The target is the bacterial small ribosomal subunit protein bS20.

Target sequence: MANTRSAMKRIKQNEKRRLRNRAARSTIRSALKTARTAAAEKSPQSKEVVLEAIRVLDRAVSRGIIHRNTAARKKSALARSVPR

Starting nanobody, numbered sequentially along the chain: EVQLVESGGGVVQPGGSLRLSCAASGFTLGIYGMYWYRQAAGIERELIASILADGDITYVDSVKGRFTISRDNSENTMYLQMNSLRAEDTGLYYCAKPKEVDIFRVNPYNPNSLVWGQGTLVTVSS

The two are predicted to dock like this:
Amino acid sequence: MANTRSAMKRIKQNEKRRLRNRAARSTIRSALKTARTAAAEKSPQSKEVVLEAIRVLDRAVSRGIIHRNTAARKKSALARSVPR
Amino acid sequence: EVQLVESGGGVVQPGGSLRLSCAASGFTLGIYGMYWYRQAAGIERELIASILADGDITYVDSVKGRFTISRDNSENTMYLQMNSLRAEDTGLYYCAKPKEVDIFRVNPYNPNSLVWGQGTLVTVSS
């Protein structure tokens, strides 16, 4: 049986992980929104903004935050939203 | 290349106002959380204000109600409006963003996880 100090340490670490995961999902959503807005406005920088958002999605996959298939669908949609 | 350039610092009397700018290049400001710091002489750089990617804003107590952080994504620029300035507000003011590799693990109290501007000097003198 884990002692009381070990159990309390795990509770604090779990709360930190939950807060970090919520912040991470908010970051992904905001990156997608920012890229979609730039593409929709036909901003001169829209291609670069979309590439930035794609790198955020790749980082999120590498950190285990989202599944690679989810990221692949979102990246494909972003890539189609800007001219080649 | 990623760059942050602060401007708008100067000399002002107590009670006065200044507006600082942080012009960003090489990255898109709306994708990242952004931070303002200040450094008084002989003291470590301290975080004073943040605006997260989703628009959440936080201030330290000493500036709450006097300073306002904002951003203009069309100009790729963040601002700090400083009102009711006091002598203790004197210092170098820096903006910062997370390094891209640290965007999901940023620690605003670890300077190595951030990209920094060069700073703009604010002097509040009577």

All structures here are predicted, and every binding outcome is computed from them rather than measured.

Does swapping the binder's F to W at position 104 improve on the starting design? No, it is predicted to be a large setback. F104, in CDR3, nestles among target residues A24, T27, I28, V56, R59, A60 and I65. With tryptophan, the binder has no reliable placement on the target. This largely nonpolar pocket probably suits a phenyl ring but cannot take the larger indole.

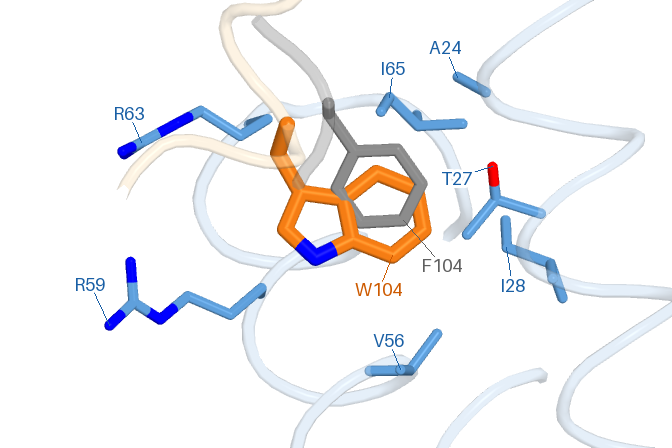
F to W at position 104, with the old side chain gray, the new one orange and target residues, including I28, V56 and I65, blue. Only one of the repeated predictions is pictured each time, with dashes for its possible hydrogen bonds; the discussion ignores those that don't recur across predictions.

What does I to E at position 31 do to predicted binding? Decline, and a steep one. In CDR1, I31 rests against target A31, T34 and E52, while the variant's position is uncertain. Glutamate would put a negative charge on a partly nonpolar surface beside the target's own E52, a likely mismatch.

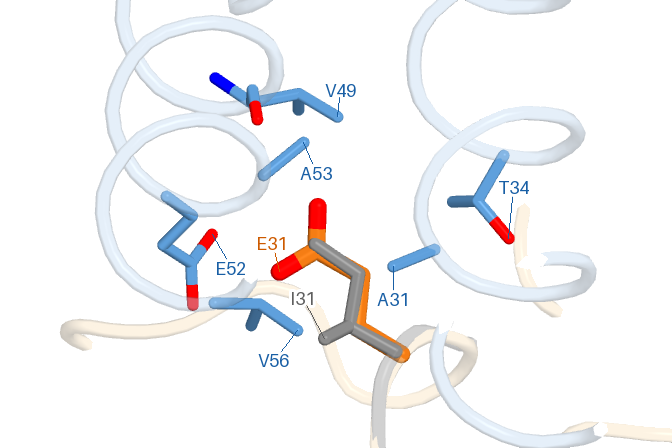
I to E at position 31, overlaid on the earlier pose, with target A31, T34 and E52.

Can a variant with T to K at position 58 and V to R at position 101 out-bind the starting design? Yes, it is predicted to. Position 58, in CDR2, makes no lasting target contact before or after. In CDR3, R101 keeps valine's backbone hydrogen bond to target R63 but gives up its packing against R59. Elsewhere, binder Y32 gains a hydrogen bond and packing with target E52, binder I103 shifts from target T27 to V56, and binder T28 leaves target V49. This step cannot separate the two swaps, and both enter the best design so far.

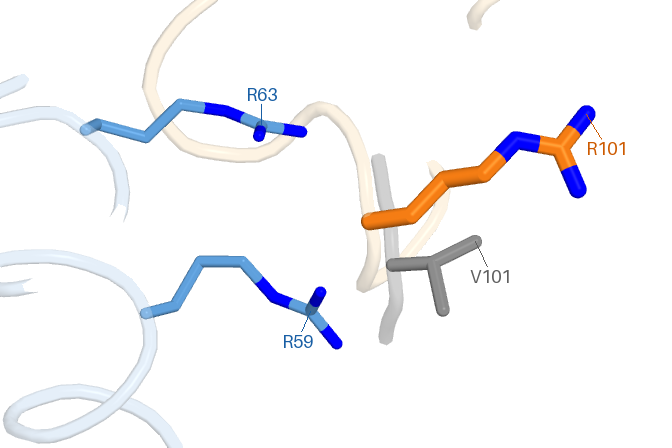
V to R at position 101, with target R59 and R63.

Is a variant with I to H at position 31 and Y to E at position 109 worse than the best design so far? Yes, its predicted binding is far worse, and no dependable complex emerges. Polar histidine may be a poor substitute for isoleucine against target A31, T34 and E52. Y109 has no steady contact with the target but could support CDR3, so either swap may be responsible.

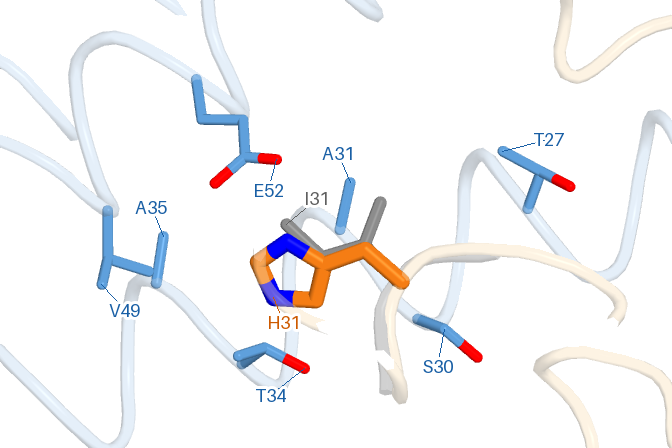
I to H at position 31, overlaid on the earlier pose, with target A31, T34 and E52.

Does D to H at position 54 compromise binding? Yes, severely, according to the prediction. In the best design so far, this CDR2 aspartate lies against target S26, makes a backbone hydrogen bond to it and forms a salt bridge with target R29. The variant cannot be placed with confidence. A short, acidic side chain plausibly suits this arginine-rich stretch better than a bulkier ring with no negative charge.

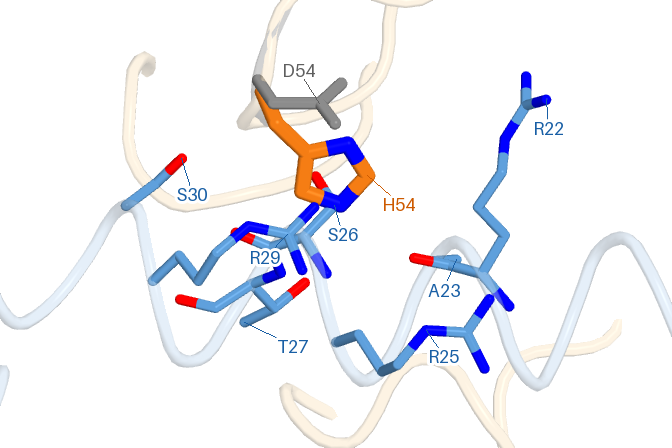
D to H at position 54, overlaid on the earlier pose, with target S26, R29 and S30.

What is the outcome of D to K at position 54 together with R to W at position 101? A large reduction in predicted binding. K54 trades aspartate's contacts with target S26 and R29 for a backbone hydrogen bond to S30, while W101 retains the backbone bond to target R63. New packing of binder T28 on target V49 and binder E100 on target R59 does not compensate. Reversing the charge near target R29 is a likely cost, though tryptophan may contribute.

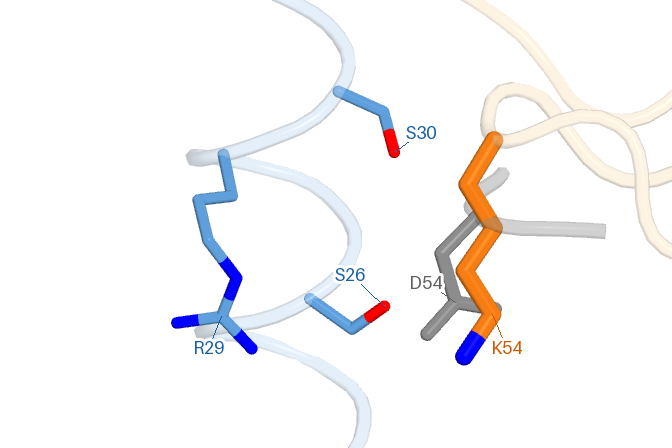
D to K at position 54, with target S26, R29 and S30.

Is I to L at position 31, paired with D to E at position 56, an improvement? No, modelled binding falls sharply, leaving no trustworthy pose. Both swaps preserve chemistry but alter shape. Leucine branches differently from the isoleucine that meets target A31, T34 and E52, and glutamate lengthens the CDR2 side chain that forms a salt bridge with target R22. Exact geometry seems to matter at one or both sites.

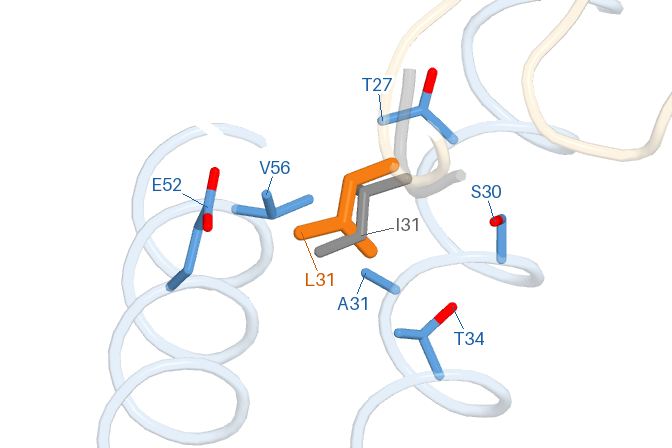
I to L at position 31, with target A31, T34 and E52.

Which word describes predicted binding after T to K at position 28 and I to M at position 31? Decline, by a wide margin. In CDR1, K28 keeps the backbone hydrogen bond to target E52 and reaches V49, but loses threonine's side-chain bond to E52. M31 keeps isoleucine's partners and adds target V49 and A53. Broader contact need not mean a better fit: the lost hydrogen bond, or the cost of ordering two flexible side chains, may outweigh it.

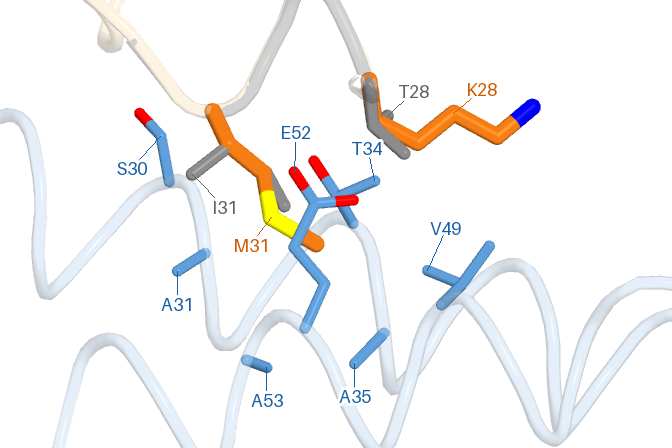
T to K at position 28 and I to M at position 31, with target A31, T34, V49, E52 and A53.

Can the variant with K to S at position 99 out-bind the best design so far? Yes, in the prediction it can, and S99 is carried forward. Neither residue at this CDR3 position holds a contact with the target, so the effect looks indirect. Neighbouring E100 switches its salt bridge from target R55 to R59, binder T28 regains target V49, and binder I31 adds a backbone hydrogen bond to target S30. Binder D54 and I103 lose their packing on target S26 and V56, respectively. Removing a long, positive side chain may help the loop settle against this basic protein.

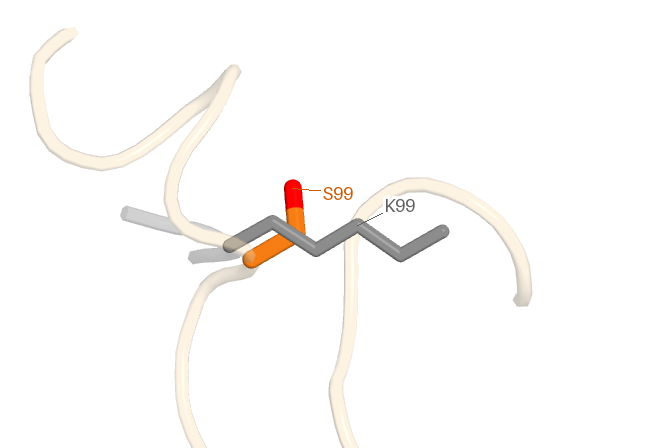
K to S at position 99, with no target residue near enough to draw.

Is the binder worse after swapping back from R to V at position 101? Yes, it is expected to bind less well, so R101 stays. Either residue makes the backbone hydrogen bond to target R63, and binder R105 even gains packing against target R20. This step isolates a preference for arginine over valine, but the contacts do not explain it.

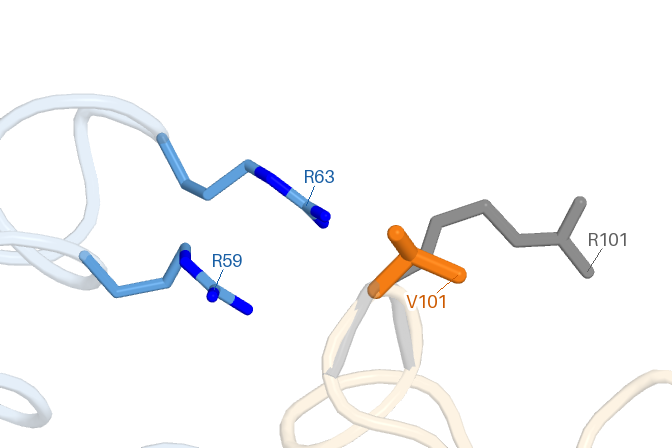
R to V at position 101, with target R59 and R63.

Does R to K at position 105 compromise binding? No, predicted binding is about the same. Neither side chain at this CDR3 position engages the target steadily, which may be why one positive residue can stand in for another. Binder E100 picks up packing against target R59 without a clear benefit, and the best design so far keeps R105.

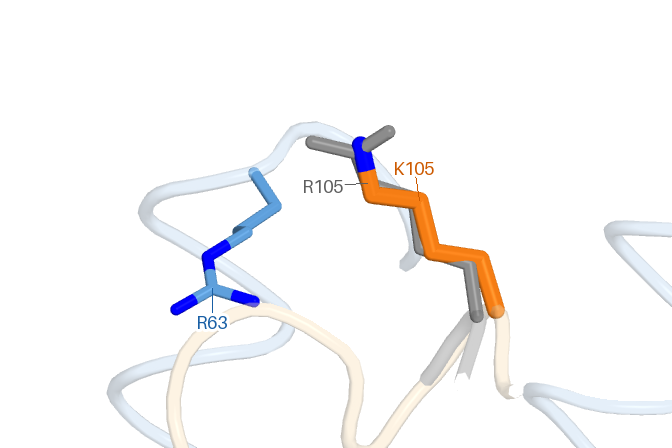
R to K at position 105, with target R63.

What comes of T to G at position 28? A large drop in computed binding, with no convincing arrangement of the complex. T28 touches target V49 and hydrogen-bonds to target E52 through both backbone and side chain. Glycine removes the hydroxyl and methyl groups that probably secure this fit, and it may also loosen CDR1.

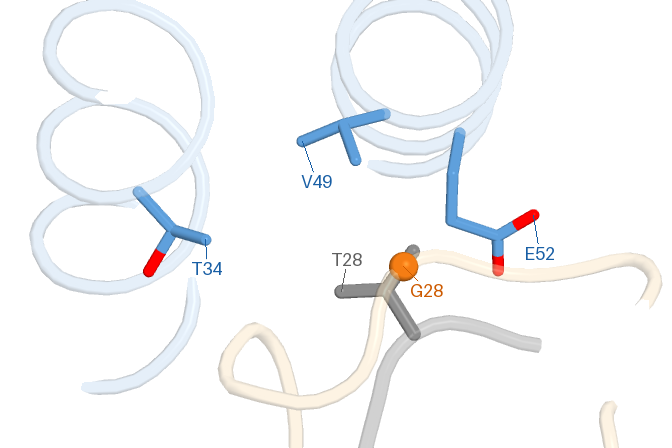
T to G at position 28, with target T34, V49 and E52.

Do T to R at position 28 and R to Q at position 105 improve on the best design so far? No, they are a major predicted setback, and the binder's placement becomes unreliable. Arginine might seem a natural partner for target E52, but it probably cannot reproduce threonine's close-range hydrogen bond. R105 has no steady contact to lose, which points toward position 28 without proving it.

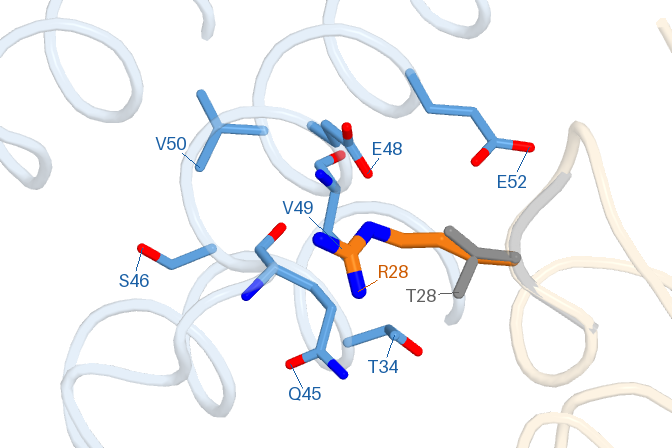
T to R at position 28, overlaid on the earlier pose, with target E48, V49 and E52.

What follows from I to L at position 31 with R to P at position 105? Decline, predicted to be large. L31 still meets target A31, T34 and E52 and adds A53, but loses the backbone hydrogen bond to S30. P105 only grazes target R20, and neighbouring F104 loses contact with target I28. Binder D54 gains a hydrogen bond and packing with target S26 and a salt bridge with R29, which do not make up the difference. Leucine may displace CDR1, proline may disturb the seating of F104, or both.

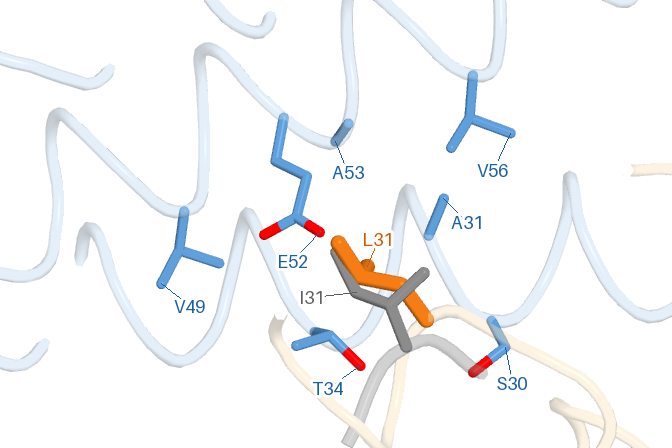
I to L at position 31, with target S30, A31, T34, E52 and A53.

Can the variant with Y to I at position 32 out-bind the best design so far? No, it is predicted to fall far short, with no well-defined pose. Y32, in CDR1, leans on target E52 and hydrogen-bonds to it. Isoleucine has neither the flat ring nor the hydroxyl, so it probably cannot replace that pairing.

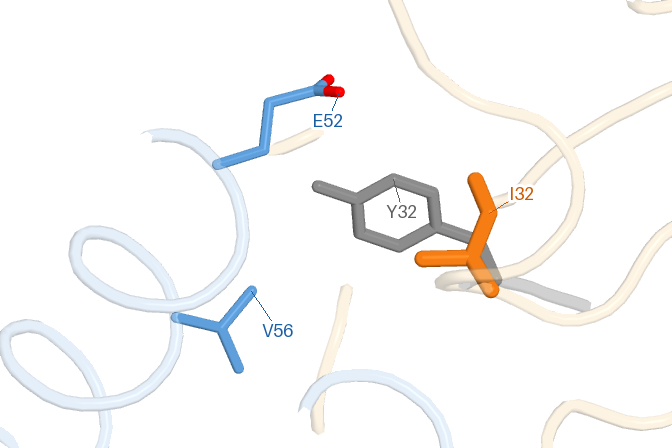
Y to I at position 32, with target E52 and V56.

Is the binder worse with F to L at position 27 and A to H at position 53? Yes, modelled binding is much worse. Position 27, in CDR1, only brushes target E52 either way. In CDR2, H53 keeps alanine's backbone hydrogen bond to target S30, adds a hydrogen bond to S26 and presses against S26, T27 and S30. Meanwhile, binder I31 loses its backbone bond to target S30, and binder G30 gains one to target T34. Histidine may crowd the helix, or leucine may weaken the internal support of CDR1.

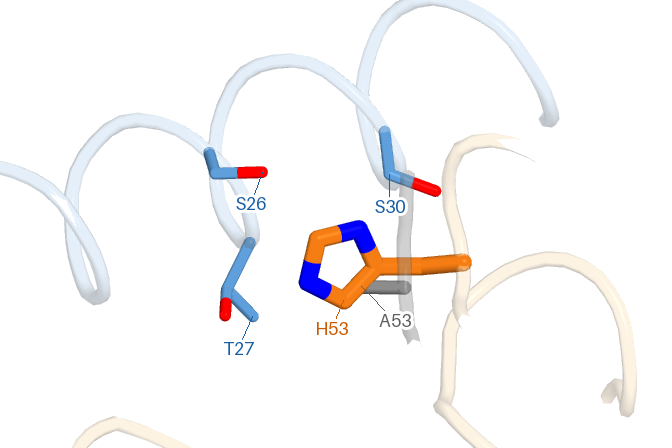
A to H at position 53, with target S26, T27 and S30.

Does V to P at position 106 compromise binding? No, it is predicted to strengthen it, and the swap is kept. Valine has no lasting target contact, and proline only skims target A23. However, binder F104 gains a backbone-to-backbone hydrogen bond with target A24. Proline restricts the chain's motion and may hold CDR3 in a shape that favors this bond.

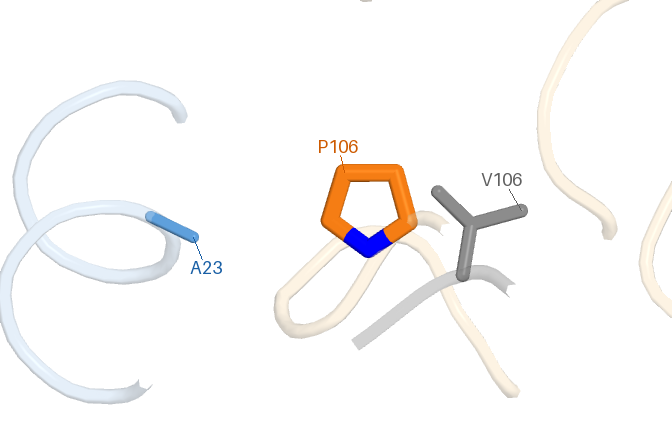
V to P at position 106, with target A23.

The best design overall combines T to K at position 58, K to S at position 99, V to R at position 101 and V to P at position 106. It is predicted to bind far better than the starting design, and its interface is modelled with confidence.

Final sequence: EVQLVESGGGVVQPGGSLRLSCAASGFTLGIYGMYWYRQAAGIERELIASILADGDIKYVDSVKGRFTISRDNSENTMYLQMNSLRAEDTGLYYCAKPSERDIFRPNPYNPNSLVWGQGTLVTVSS

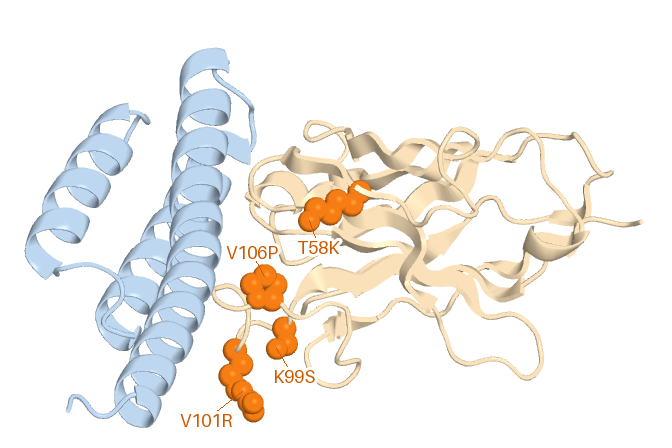
The final complex, with the target pale blue, the binder pale orange and side chains that differ from the start as orange spheres.

Against this helical surface, the predictions favor a binder anchored by closely fitting nonpolar side chains. Binder F104 fills the pocket around target A24, I28, V56, A60 and I65, where tryptophan fares badly. Binder I31 covers target A31, T34 and E52, and every variant replacing it does much worse, although only glutamate is tested alone.

Around these anchors, the predictions favor the hydroxyl-bearing T28 and Y32 of the binder as partners for target E52, and a short, acidic D54 near target S26. Keeping binder F27, A53 and D56 also looks prudent, on the evidence of paired swaps. In CDR3, where E100 pairs with target R59, they prefer a small serine at 99, arginine at 101 and a rigid proline at 106, perhaps because these shape the loop. Position 105 accepts arginine or lysine, and the separate value of K58 is unknown.

The swaps to avoid, by these predictions, are those that enlarge F104, add charge to or reshape I31, strip the hydroxyl-bearing side chains from 28 or 32, or put a bulky or positive residue at 54. The expected gains come from keeping these contacts and adjusting the CDR3 residues around them.